Q: The target is a cysteine peptidase family C39 domain-containing protein from Gammaproteobacteria.

Target sequence: MKQLTLTGCGAACGEMLLRDRYIFVTQNVIGTELTSMTSLANKLNKFDVGWEGNAVSESSLYALSNTGSWGAMIWDSGSKVGHWVLVKGVDDAGNVIIYDPYQGSRYLMTEQEFKEVWNGHSVYKP

Starting minibinder: MTFYRRVGEWSAEIRIRPVGEYRRARVRARRGAEERRYTFITFSEDVEDDEAFADMVVRELREILQ

Predicted structure:
């Protein structure tokens, strides 16, 4: 399992979040800098008002998923470096729907699996 | 500046305004009674003028609409 960094995945997550809200930015508008939850939210706010970047408790999963798609920082197995993914929401079976900018993959996690890897750092638009 | 373009069955109104270092295009696309709205943002220096940006927007709309 490859270790992931914050730099490329944060910008890609940001682009996907704006795209889900029908805001299309051209290449490099968001940039490629290392992105914390605060810096990612600040970048998004330049183009769409209302984004927040906060560390939240795992009990916030459904509340955040009801705001639309949001960004979550998850830990890779065997890594101490977080990775930004887009959460599309939670399906009717309780699976967390993930769009992962790494390799452009899409996958499901159970709530339990997600809560085990999510470090609470989140970017969302209430 | 405002441009009108046809994209397939859709009629698109593309309003472009400068916003700081960016150009922002607000799109209203209509097909019959259906309306969709989009926003496109680019660095002003990356396009020659508003019409060049509108052409870029139309290319993206061809993939987005339908």
């Amino acid at each position: 399992m490859k270790q992931l960094t914050l730099t490329g995945c944060g910008a890609a997550c940001g682009e996907m979040l704006l795209r889900d809200r029908y805001i299309f930015v051209t290449q490099n508008v968001i940039g490629t800098e290392l992105t914390s939850m605060t810096s990612l939210a600040n970048k998004l706010n330049k183009f769409d008002v209302g984004w927040e970047g906060n560390a939240v408790s795992e009990s916030s999963l459904y509340a955040l998923s009801n705001t639309g798609s949001w960004g979550a920082m998850i830990w890779d197995s065997g890594s101490k470096v977080g990775h930004w993914v887009l959460v599309k929401g939670v399906d009717d079976a309780g699976n967390v729907i993930i769009y992962d900018p790494y390799q452009g993959s899409r996958y499901l996690m159970t709530e339990q699996e997600f809560k085990e890897v999510w470090n609470g750092h989140s970017v969302y638009k209430p | 500046m405002t441009f009108y373009r046809r994209v397939g069955e859709w009629s698109a109104e593309i309003r472009i305004r400068p916003v700081g270092e960016y150009r922002r295009a607000r799109v209203r696309a209509r097909r019959g009674a259906e309306e969709r709205r989009y926003t496109f943002i680019t660095f002003s220096e990356d396009v020659e003028d508003d019409e060049a940006f509108a052409d870029m927007v139309v290319r993206e709309l061809r993939e987005i609409l339908q």

A: All structures and binding effects here are computed predictions, not experimental findings.

Q: The first mutant has Y to V at position 38 and F to M at position 43. Binder Y38 rests against target Y22 and F24, and binder F43 against target V29. Should this be considered a predicted gain-of-binding variant?

A: No, it is predicted to lose binding, and the starting design remains the template. The mutant has no reliable placement on the target. Valine may be too short to replace the ring at 38, but the two mutations cannot be separated.

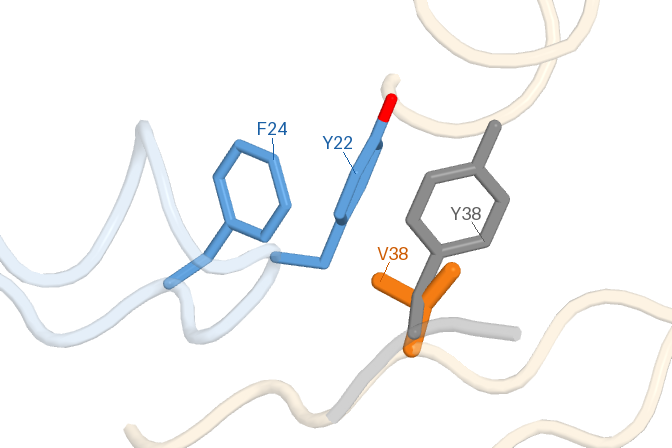
Y to V at position 38 near target Y22 and F24, with the old side chain gray, the new one orange and target residues blue. Only one of the repeated predictions is pictured each time, with dashes for its possible hydrogen bonds; only those that persist from model to model count as bonds in the text.

Q: Next is T to P at position 42, in the binder's fourth strand, where threonine touches and hydrogen-bonds to target T26. Is predicted binding tighter, looser or the same?

A: Much looser, with no dependable pose. Proline has neither a hydroxyl nor a backbone NH, so it probably forfeits the hydrogen bond and distorts the strand that pairs with the target.

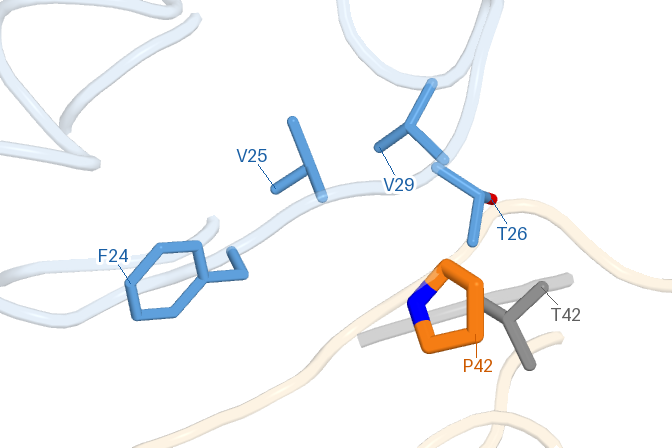
T to P at position 42, overlaid on the earlier design's pose, with target F24, V25, T26 and V29.

Q: Take F to L at position 43 with I to R at position 64. F43 meets target V29, and I64, on the binder's helix, meets target F24. What is the expected impact on binding strength?

A: It decreases sharply, and the pose becomes uncertain. A charged arginine may be a poor substitute for a hydrophobic contact with F24, though this pair cannot assign blame.

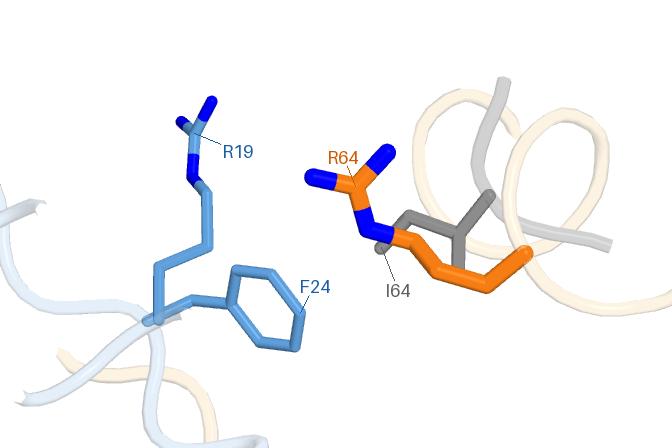
I to R at position 64, with target R19 and F24.

Q: Evaluate R to S at position 37 with F to H at position 43. Binder R37 only grazes target Y22, while F43 lies against target V29.

A: Predicted affinity falls steeply, and no trustworthy pose emerges. Histidine may be too polar for V29, and serine may weaken the strand, but neither mutation is isolated.

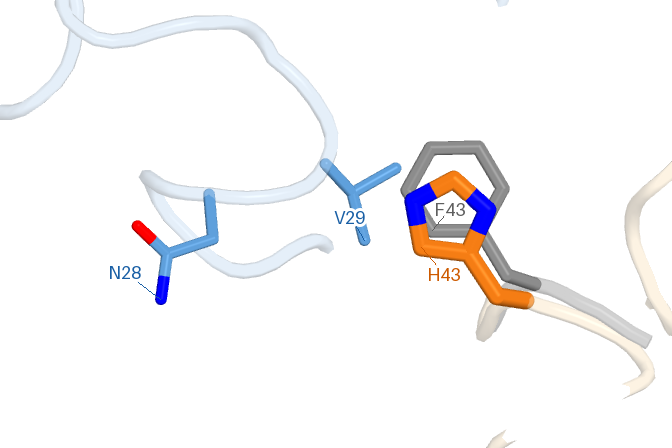
F to H at position 43, with target N28 and V29.

Q: Binder F40 and I64 both contact target F24. Is F to W at position 40 with I to F at position 64 expected to gain binding?

A: No, it is expected to lose binding. Its placement is unreliable. Two larger side chains might crowd F24, although either could be responsible alone.

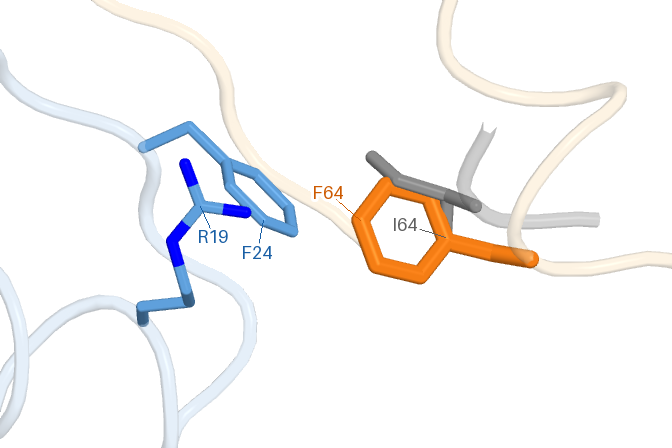
I to F at position 64, with target R19 and F24.

Q: Binder T39 touches target I23, and its backbone hydrogen-bonds to that of target Y22 and F24. What is the verdict on T to N at position 39?

A: Far looser in the prediction, with no settled pose. Asparagine is more polar and less suited to a strand than threonine, so it likely serves both the backbone pairing and I23 poorly.

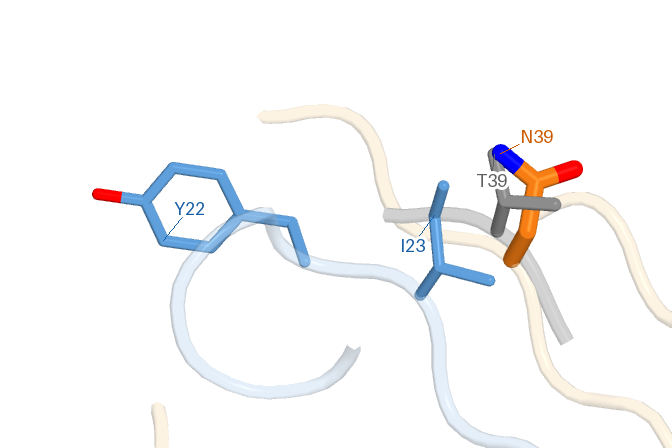
T to N at position 39, with target Y22 and I23.

Q: How does E to M at position 60 affect computed binding strength? This glutamate sits on the helix and has no steady target contact.

A: It increases, and this mutant becomes the template. M60 just brushes target T26. So light a contact hardly explains the gain, though removing a charge beside the interface may help.

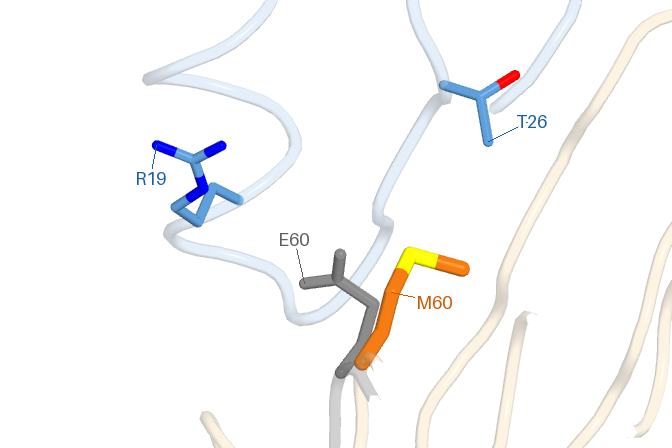
E to M at position 60, with target R19 and T26.

Q: Evaluate Y to F at position 38, where the binder's tyrosine lies against target Y22 and F24.

A: There is no discernible effect on predicted affinity, so the template keeps tyrosine. F38 meets the same residues, suggesting that the ring matters more than the hydroxyl.

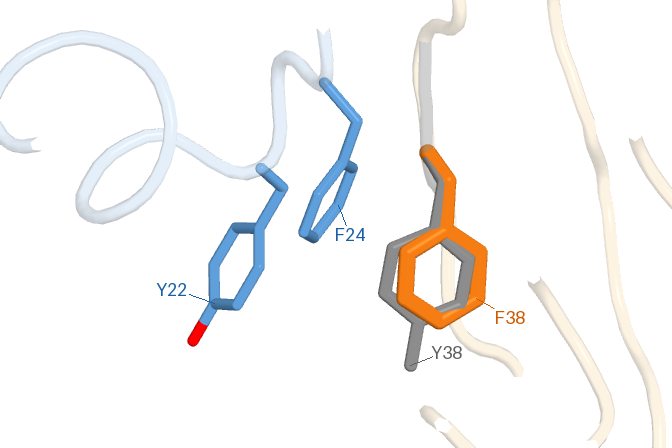
Y to F at position 38, with target Y22 and F24.

Q: Now come T to I at position 39 and F to I at position 40. T39 pairs with the target backbone and touches target I23, while F40 leans on target F24. Is this a predicted gain-of-binding variant?

A: Yes, it is predicted to gain binding, and both mutations enter the template. I39 keeps the backbone bonds and the I23 contact, while I40 only skims F24. Isoleucine favors strands and offers I23 a more hydrophobic neighbor, but neither mutation can take sole credit.

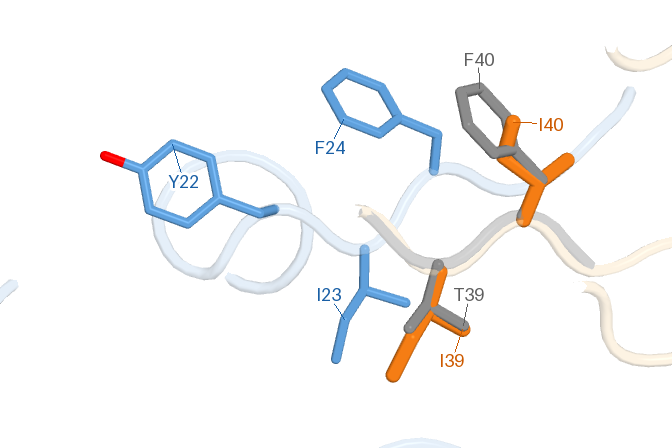
T to I at position 39 and F to I at position 40, with target Y22, I23 and F24.

Q: On this template, Y38 still contacts target Y22 and F24. Does Y to F at position 38 now come out tighter, looser or the same?

A: About the same in the prediction, and tyrosine stays. Phenylalanine preserves those contacts, so the hydroxyl again looks dispensable.

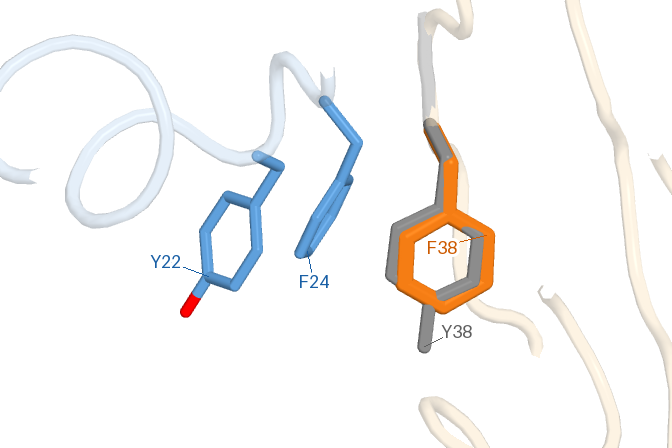
Y to F at position 38 in the updated template, with target Y22 and F24.

Q: The binder's own Y22, in its third strand, nestles against target V29 and F47. What is the impact of Y to M at position 22?

A: Predicted binding strength decreases greatly. M22 still reaches V29 and F47, so the contacts alone do not explain the loss. A rigid aromatic ring may fill this site better than a flexible chain.

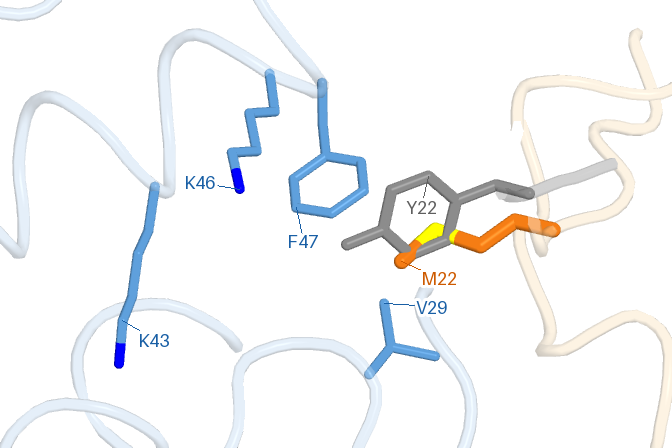
Y to M at binder position 22, with target V29, K43, K46 and F47.

Q: Binder F43 now sits against target N28 and V29. Evaluate F to Y at position 43.

A: Predicted affinity decreases. Y43 keeps V29 but loses N28, even as binder I41 gains a backbone hydrogen bond to target T26. The added hydroxyl may make the side chain too long or polar for this loop.

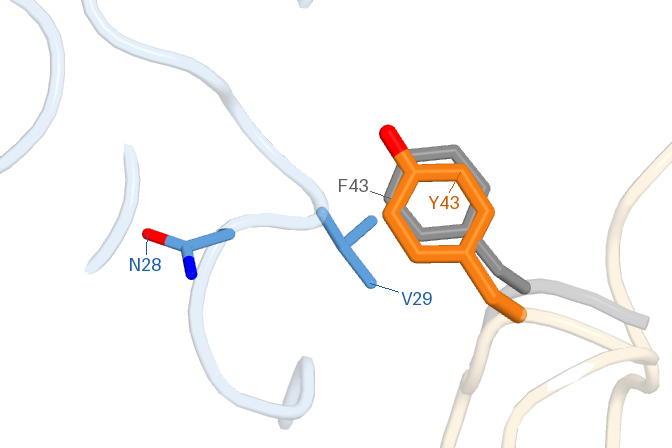
F to Y at position 43, with target N28 and V29.

Q: Should Y to W at position 38, replacing the ring beside target Y22 and F24, be expected to gain binding?

A: No, a large loss is predicted, with no credible pose. Since tyrosine and phenylalanine both fit, tryptophan's double ring is probably too bulky.

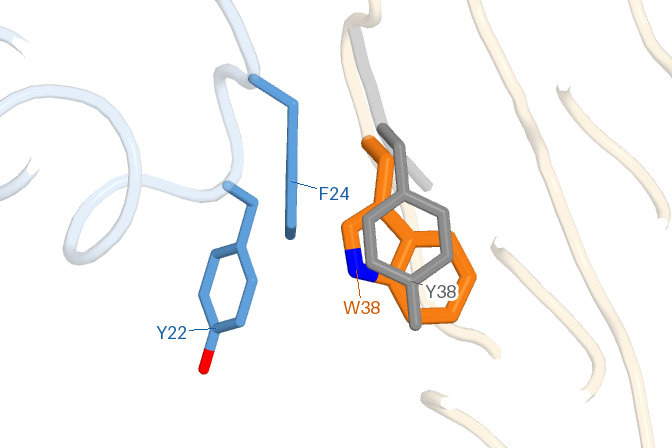
Y to W at position 38, with target Y22 and F24.

Q: Give a verdict on T to L at position 42, where threonine contacts and hydrogen-bonds to target T26.

A: Much looser, as modelled, and the pose is in doubt. Leucine, like proline, lacks a hydroxyl, which suggests that T26 needs a small hydrogen-bonding partner here.

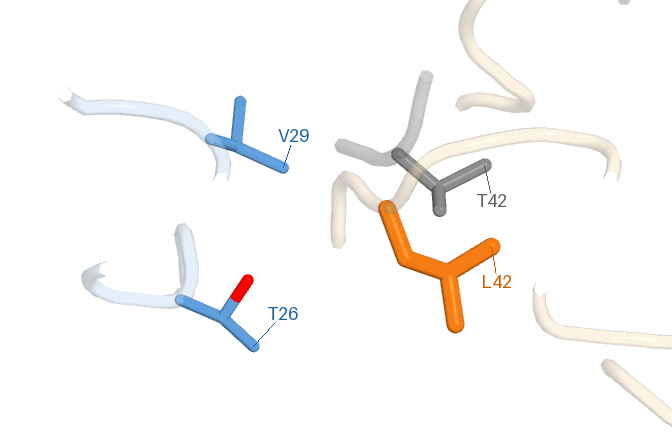
T to L at position 42, with target T26 and V29.

Q: Binder I39 touches target I23 and pairs with the backbone of target Y22 and F24. What does I to V at position 39 do to binding strength?

A: Predicted strength is essentially unaffected, and isoleucine stays. Valine retains all these interactions, so the extra carbon seems unnecessary.

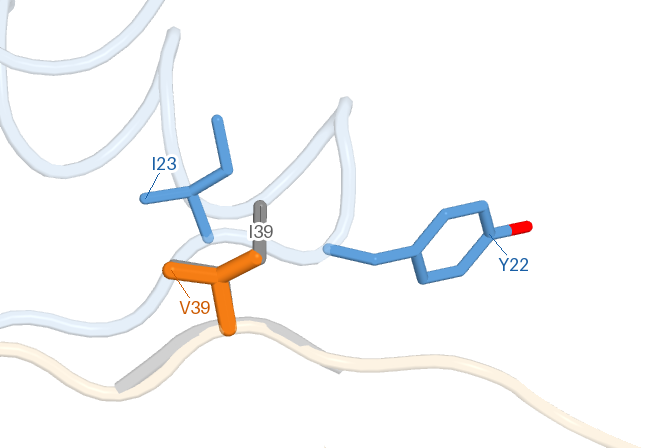
I to V at position 39, with target Y22 and I23.

Q: Evaluate I to L at position 39, at the same spot beside target I23.

A: Predicted affinity shows no discernible change, and the template stands. Leucine also keeps the backbone bonds and the I23 contact. Hydrophobic character appears to matter more here than exact branching.

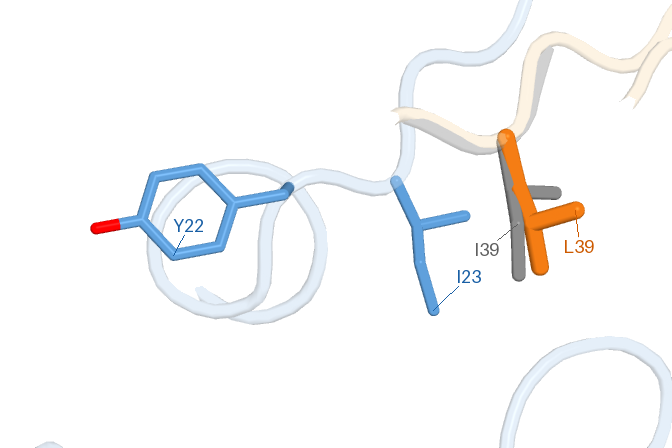
I to L at position 39, with target Y22 and I23.

Q: Is F to L at position 43, on its own, a predicted gain-of-binding variant? The phenylalanine contacts target N28 and V29.

A: Yes, it is predicted to gain binding and becomes the template. L43 holds those contacts, and binder Y22 gains a hydrogen bond to target K43. The compact leucine may let the surfaces settle together. This casts suspicion on R64 in the earlier pairing, although that template was different.

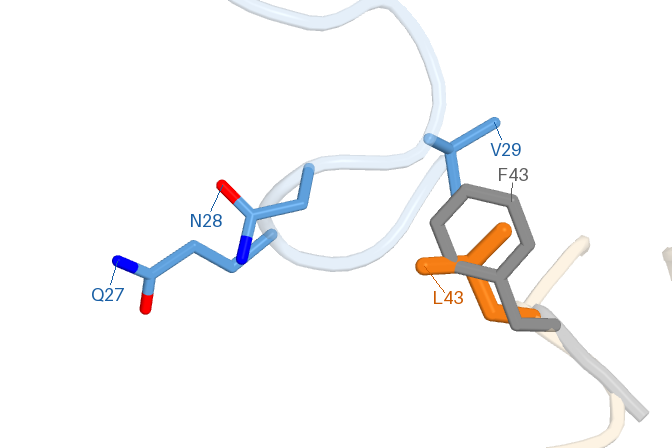
F to L at position 43, with target Q27, N28 and V29.

Q: Binder I64 rests on target F24. Is I to L at position 64 tighter, looser or the same?

A: It is predicted to be looser, so isoleucine stays. L64 still meets F24, but binder M60 loses contact with target T26. The different branching may shift how the helix sits.

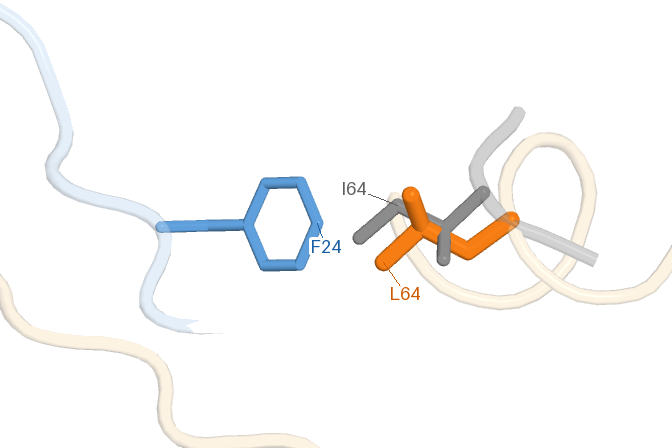
I to L at position 64, with target F24.

Q: Which design is best overall?

A: The one with T to I at position 39, F to I at position 40, F to L at position 43 and E to M at position 60. It is predicted to bind far better than the start, with a confidently modelled interface.

Final sequence: MTFYRRVGEWSAEIRIRPVGEYRRARVRARRGAEERRYIIITLSEDVEDDEAFADMVVRMLREILQ

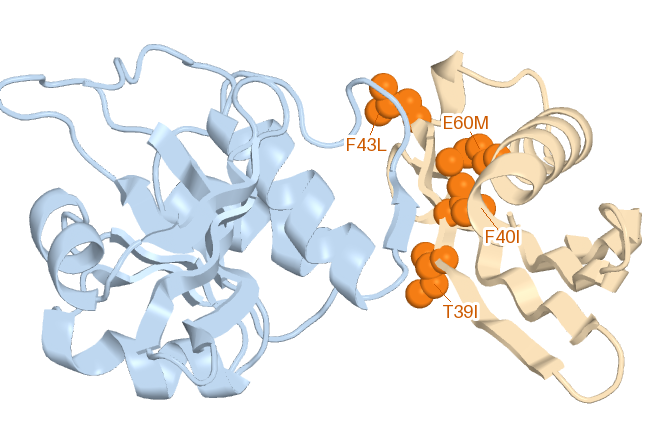
The final complex, with the target pale blue, the binder pale orange and side chains that differ from the start as orange spheres.

Q: What does this target want from a binder?

A: The predictions favor a strand that pairs with the target backbone from Y22 to T26, through binder positions 39 and 41. Position 39 suits isoleucine, valine or leucine against target I23, while binder I41 lies against target V25 and F47. Position 38 prefers tyrosine or phenylalanine beside target Y22 and F24, and position 42 a threonine bonding to target T26. At position 43, leucine suits target N28 and V29 better than the rings tried.

Beyond that strand, the predictions favor tyrosine at binder position 22, meeting target V29 and F47 and bonding to target K43. On the helix, they favor methionine at 60 near target T26 and isoleucine at 64 against target F24. They argue against methionine at 22, tryptophan at 38, asparagine at 39, proline or leucine at 42, tyrosine at 43 and leucine at 64.